User: The target is an HTH hxlR-type domain-containing protein, and the binder is a 63-residue minibinder. What site does it cover?

Target: MSRKLIHNPNHCPMIHATNIIGNKWAPIIIYVLEERKLRFGQLVVFVEGISRKVLTEQLKELEQKKVVKRESFAEVPPRVEYSLTEWGKELLPILSQLCTWGAGISIDSDDEKNITIQKRV

Starting binder: GLSLKERMRRTLREQIMLKARMHAIAGNKAHRAEYERLKARHAYLMKELQKLLAQYDREEAAQ

Folding the sequences together gives this model.
């Protein structure tokens, strides 16, 4: 499917990016998926606080935007797995930088016991 | 102690935070030894997570 070019050079592709990652759950789901395949129930466990209804809606939207792919395997009951597309994986380093910038997280490196958020009060 | 779900969450949380630190110090000579320790820990956590996911799937299938 071809993408139409916008004639106005001031149009910012940032709008395309925010349509994908500009909500609470999409960046988290993308981070959790990373390079792995996960089933719906595993995603509910990993994405703390998300309802099943919201997760369903988010996965459907991400699939429609070609960020996530859904694979169904003929089993009884059917097995369904979610993963990032190659296009979706390109977001991982971008999200990592955004997370670093936005959170001010301090990590004690030697034993991973202490994660401190150094946000200003 | 910790339920299987809580162990899964802790393992993933540690892997994510550890990877974020690795990205922040990648290529920094002053932190090269730390980077190599984190890389080894990351590999361990990836294997641990796979074991926990497999266990979770087995327990769900048995329920």
């Amino acid at each position: 499917m071809s993408r139409k070019l916008i004639h106005n050079p001031n149009h910012c592709p940032m709008i395309h990016a925010t349509n994908i990652i500009g909500n609470k759950w999409a960046p988290i789901i993308i981070y959790v998926l990373e390079e792995r395949k996960l089933r719906f129930g595993q995603l509910v466990v990993f994405v703390e606080g998300i309802s099943r209804k919201v997760l369903t809606e988010q996965l459907k939207e991400l699939e429609q935007k070609k960020v996530v792919k859904r694979e169904s395997f003929a089993e009884v009951p059917p097995r369904v797995e979610y993963s990032l597309t190659e296009w979706g994986k390109e977001l991982l380093p971008i999200l990592s930088q955004l997370c670093t910038w936005g959170a001010g997280i301090s990590i004690d490196s030697d034993d991973e016991k202490n994660i401190t958020i150094q946000k200003r009060v | 102690g910790l339920s299987l779900k809580e162990r899964m969450r802790r393992t993933l949380r540690e892997q994510i935070m550890l990877k974020a630190r690795m990205h922040a110090i990648a290529g920094n000579k002053a932190h090269r030894a730390e980077y190599e320790r984190l890389k080894a820990r990351h590999a361990y956590l990836m294997k641990e997570l796979q074991k926990l996911l497999a266990q979770y799937d087995r327990e769900e299938a048995a329920q």

Advisor: Two binder helices lie over a hydrophobic patch formed by target Tyr31, Val32, Leu38, Val45 and Phe46, bordered by the polar Glu34, Arg36, Arg39, Gln42 and Glu48. All structures and binding effects here are computed, not measured, and may be mistaken. Each variant is made from the reference, the best design so far.

User: Is the effect of binder Arg9 to Glu on affinity positive, negative or null?

Advisor: Strongly negative, by prediction. Arg9, in the first helix, hydrogen-bonds to the backbone of target Val45 and forms a salt bridge with target Glu48. Glutamate still touches Val45 but loses both bonds, and probably repels Glu48.

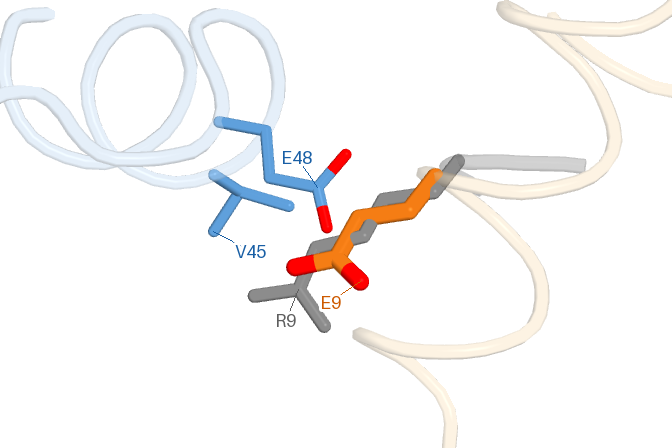
Binder Arg9 to Glu, with the old side chain gray, the new one orange, and target Val45 and Glu48 blue. Each close-up shows one of several predicted models, with close polar atoms joined by dashes; the text counts only contacts that most of the models share.

User: Compare the Tyr56 to Gln variant with the reference: which binds more tightly?

Advisor: The reference is predicted to. Tyr56, in the second helix, rests against target Gln42 and Val45. Glutamine offers a hydrogen bond to Gln42 instead, which apparently cannot replace the ring's packing.

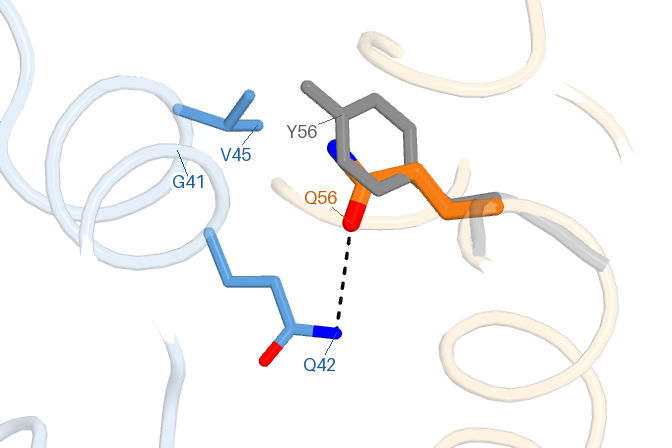
Binder Tyr56 to Gln, with target Gly41, Gln42 and Val45.

User: Does binder Glu34 to Gln make a weaker or stronger partner?

Advisor: Neither, the predictions suggest. This second-helix position makes no lasting target contact with either side chain. The starting design remains the reference.

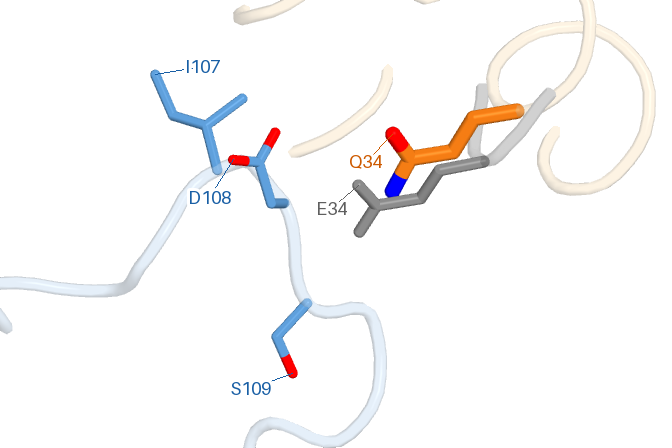
Binder Glu34 to Gln, with target Ile107, Asp108 and Ser109.

User: What is the effect of Ile16 to Gln on affinity?

Advisor: Positive in the model, so this becomes the reference. Both side chains lie against target Tyr31 from the first helix, but the binder shifts. Its Asp57 now meets target Arg39, its Glu6 moves away from the like-charged target Glu48, and its Arg9 loses the salt bridge to that residue. These mixed changes point to no single cause.

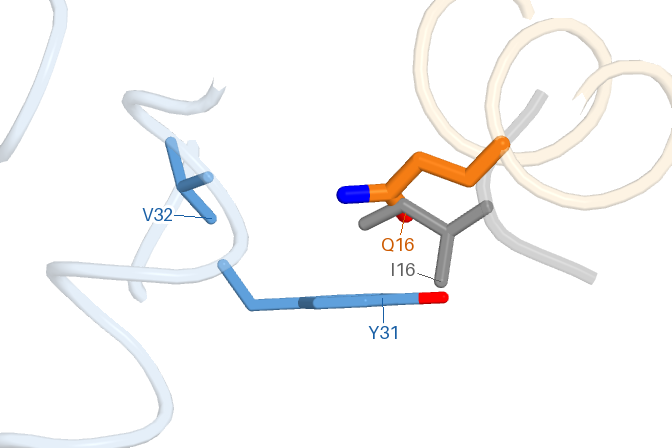
Binder Ile16 to Gln, with target Tyr31 and Val32.

User: Which binds more tightly, the Lys5 to Glu variant or the reference?

Advisor: Neither; they are predicted to be equivalent, and Lys5 stays. Both residues touch target Val45 from early in the first helix, so charge seems to matter little there.

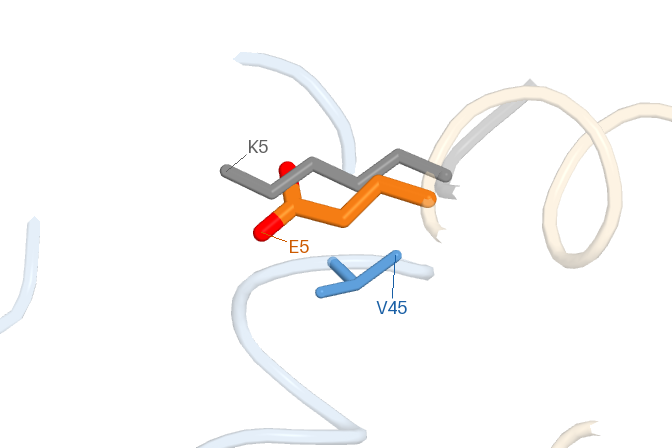
Binder Lys5 to Glu, with target Val45.

User: Is the Gln15 to Val variant a weaker or stronger partner?

Advisor: Apparently neither, as modelled, so Gln15 stays. From the first helix it hydrogen-bonds to target Glu34 and Arg36, whereas valine only grazes Arg36. Binder Arg9 regains its salt bridge with target Glu48, which may offset the loss.

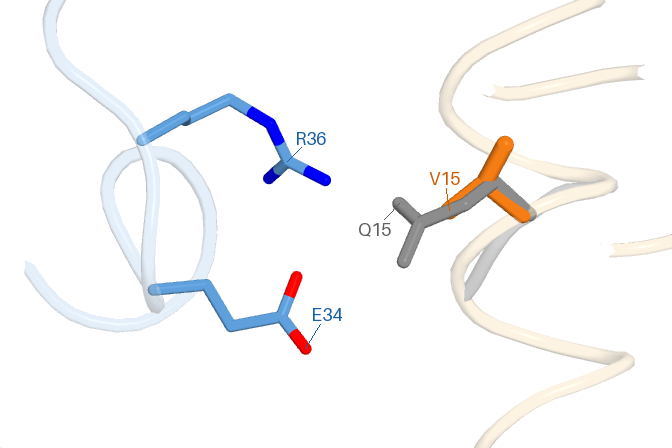
Binder Gln15 to Val, with target Glu34 and Arg36.

User: Is Leu53 to Phe positive, negative or null for affinity?

Advisor: Negative, with a large predicted loss. Leu53, in the second helix, nestles against target Leu38, Gln42 and Phe46. Phenylalanine keeps those neighbours, but binder Gln15 loses its hydrogen bond to target Glu34, and binder Asp57 its packing against target Arg39. The ring may be too bulky for the binder to seat properly.

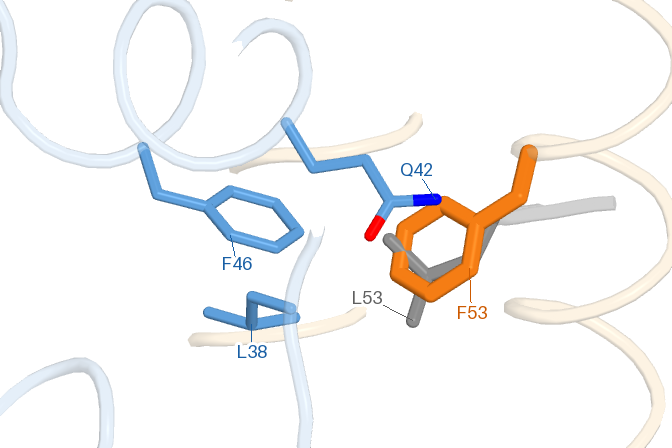
Binder Leu53 to Phe, with target Leu38, Gln42 and Phe46.

User: Between the Leu12 to Phe variant and the reference, which binds more tightly?

Advisor: The reference, by a wide computed margin. Either residue reaches from the first helix to target Val32 and Phe46, but phenylalanine costs the same Gln15 and Asp57 contacts as it does at binder position 53. Extra bulk in the centre seems to disturb the rim.

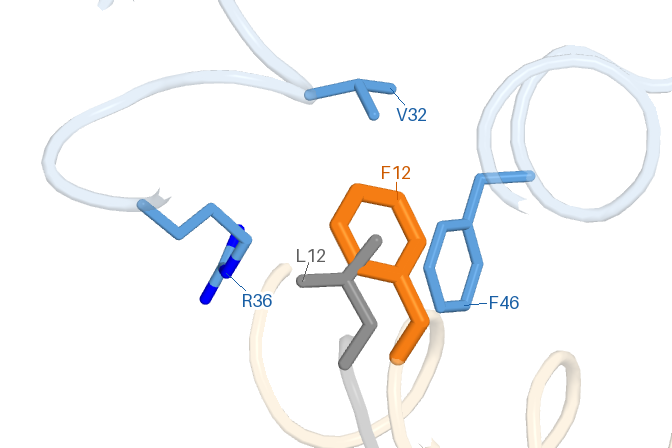
Binder Leu12 to Phe, with target Val32, Arg36 and Phe46.

User: Is the Leu53 to Glu variant a weaker or stronger partner?

Advisor: Much weaker, according to the prediction. Glutamate gains a salt bridge with target Arg36 and a backbone hydrogen bond with target Gln42, but loses target Leu38. Arg36 also picks up contact with binder Met46 and drops its hydrogen bond to binder Gln15. Placing a charge against the hydrophobic patch probably costs more than the new bonds return.

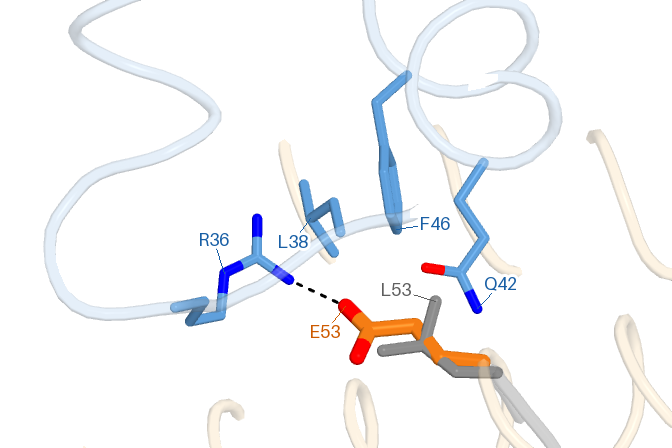
Binder Leu53 to Glu, with target Arg36, Leu38, Gln42 and Phe46.

User: What effect does Asp57 to Tyr have on affinity?

Advisor: A strongly negative one is predicted. Asp57, in the second helix, forms a salt bridge with target Arg39 and a hydrogen bond to target Gln42. Tyrosine gives up both, although it touches and hydrogen-bonds to Arg39, and binder Leu53 gains a backbone hydrogen bond with Gln42. The charge pair is the likely missing piece.

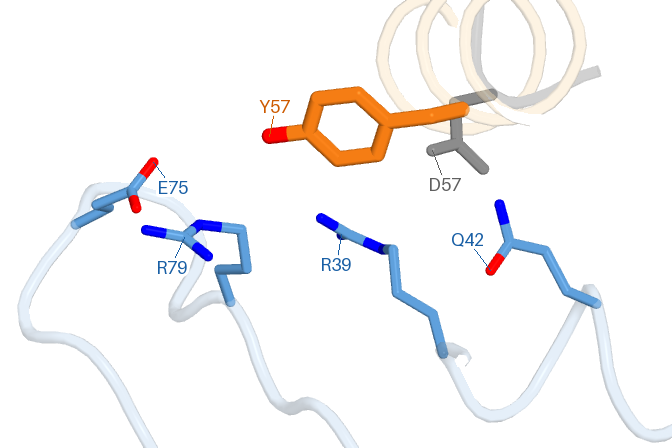
Binder Asp57 to Tyr, with target Arg39, Gln42, Glu75 and Arg79.

User: Compare the Lys19 to Leu variant with the reference: which binds more tightly?

Advisor: The variant is predicted to, so Leu19 joins Gln16 in the reference. Lys19, in the first helix, forms a salt bridge with target Glu34. Leucine gives that up but lies against both Glu34 and target Tyr31, while binder His23 gains contact with target Leu92 and Pro93 and a hydrogen bond to target Ser96. These gains seem to outweigh two further losses: binder Gln15's bond to Glu34 and binder Tyr56's contact with target Gly41.

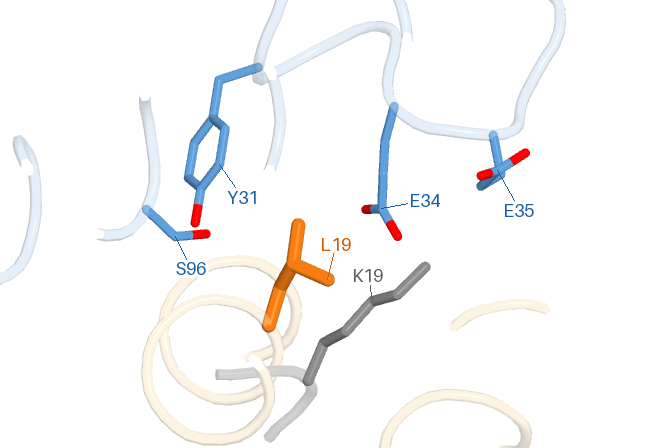
Binder Lys19 to Leu, with target Tyr31, Glu34, Glu35 and Ser96.

User: Does Gln16 to Lys make a weaker or stronger partner?

Advisor: Weaker, it appears from the model. Lysine keeps the contact with target Tyr31, adds a hydrogen bond to its backbone and pairs with target Glu34, but sits near the positive target Arg36. The binder shifts, its Leu19 leaving Tyr31 and Glu34 and its His23 leaving target Leu92. Repulsion and lost packing may both contribute.

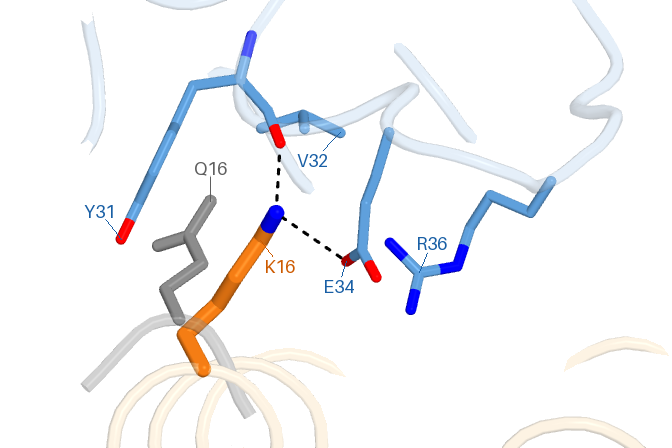
Binder Gln16 to Lys, with target Tyr31, Val32, Glu34 and Arg36.

User: Is the effect of Arg9 to Gly positive, negative or null?

Advisor: Negative for predicted affinity. Glycine keeps none of arginine's contacts with target Val45 and Glu48. Binder Met8 also loses Val45, and binder Leu12 loses target Val32, perhaps because glycine makes the helix less rigid.

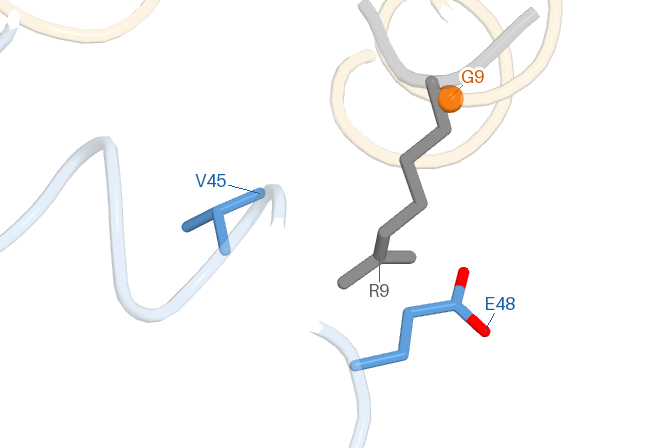
Binder Arg9 to Gly, with target Val45 and Glu48.

User: Which holds the target more tightly, the Glu6 to Gln variant or the reference?

Advisor: They look equivalent in the predictions, so Glu6 stays. Neither side chain at this first-helix position engages the target consistently.

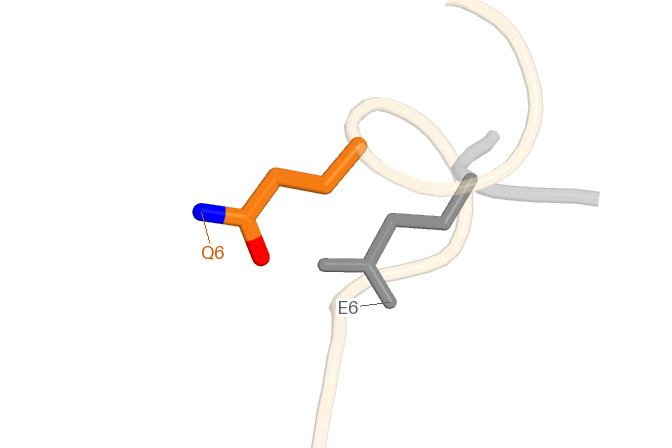
Binder Glu6 to Gln, with no target residue near enough to draw.

User: Is the binder Met46 to Glu variant a weaker or stronger partner?

Advisor: Stronger, as computed, and it becomes the reference. Met46, in the second helix, leans on target Arg36. Glutamate turns that contact into a salt bridge, and binder Leu49 now touches Arg36 too. The opposite charge plausibly holds the arginine in place.

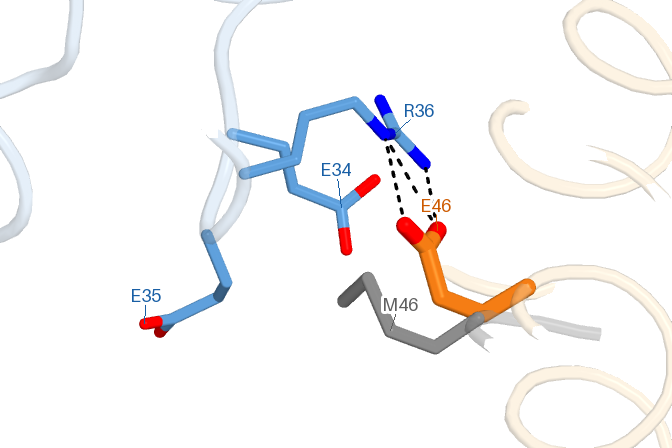
Binder Met46 to Glu, with target Glu34, Glu35 and Arg36.

User: What is the effect of Gln16 to Ile, restoring the starting residue?

Advisor: Negative for modelled affinity, so Gln16 stays. Isoleucine keeps target Tyr31 and adds target Arg120, but binder Glu6 again approaches target Glu48, and binder Asp57 loses its packing against target Arg39. This mirrors the earlier substitution, suggesting that position 16 influences how the whole binder sits.

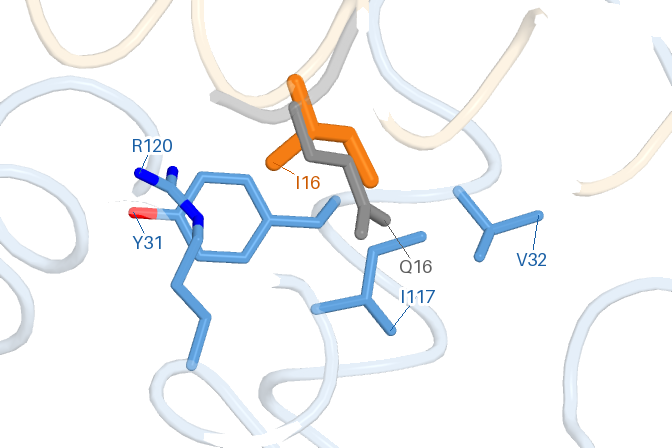
Binder Gln16 to Ile, with target Tyr31, Val32, Ile117 and Arg120.

User: Compare the Leu19 to Lys variant with the reference: which binds more tightly?

Advisor: The reference is expected to. Lysine forms salt bridges with target Glu34 and Glu35 but loses leucine's contact with target Tyr31. Charged groups must shed water to pair, so covering the aromatic ring may be worth more here.

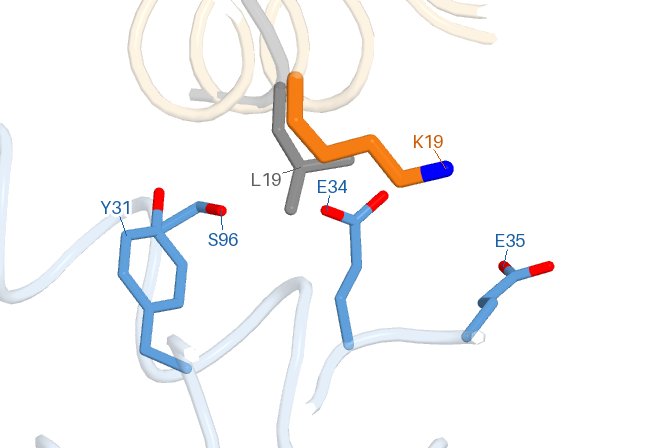
Binder Leu19 to Lys, with target Tyr31, Glu34, Glu35 and Ser96.

User: Which design ranks best overall?

Advisor: The one carrying Ile16 to Gln, Lys19 to Leu and Met46 to Glu. It is predicted to bind far better than the start, and its interface is modelled with confidence.

Its sequence: GLSLKERMRRTLREQQMLLARMHAIAGNKAHRAEYERLKARHAYLEKELQKLLAQYDREEAAQ

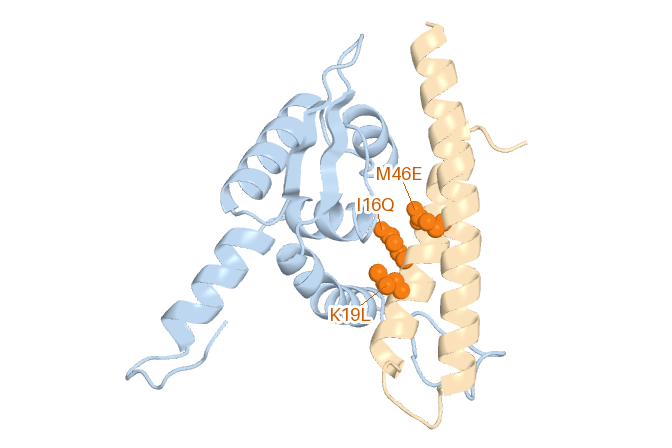
The whole complex, with the target pale blue, the binder pale orange, and binder Gln16, Leu19 and Glu46 as orange spheres.

User: What does this target want from a binder?

Advisor: The predictions favor a hydrophobic centre of moderate bulk, with binder Leu12 and Leu53 on target Phe46, flanked by binder Tyr56 on target Val45. Binder Met8 and Leu49 also cover Phe46, though no variant tests them. Beside target Tyr31, they favor neutral, polar glutamine at binder position 16 and leucine at 19.

Around the rim they favor complementary charges: binder Arg9 by target Glu48, binder Glu46 by target Arg36, and binder Asp57 by target Arg39. Binder positions 5, 6, 15 and 34 each tolerate the one substitution tried.

On the binder, the predictions argue against phenylalanine at 12 or 53, glutamate at 9 or 53, glycine at 9, isoleucine or lysine at 16, and giving up the ring at 56 or the acid at 57. They also disfavor a salt bridge gained at the expense of hydrophobic packing, as at positions 16, 19 and 53.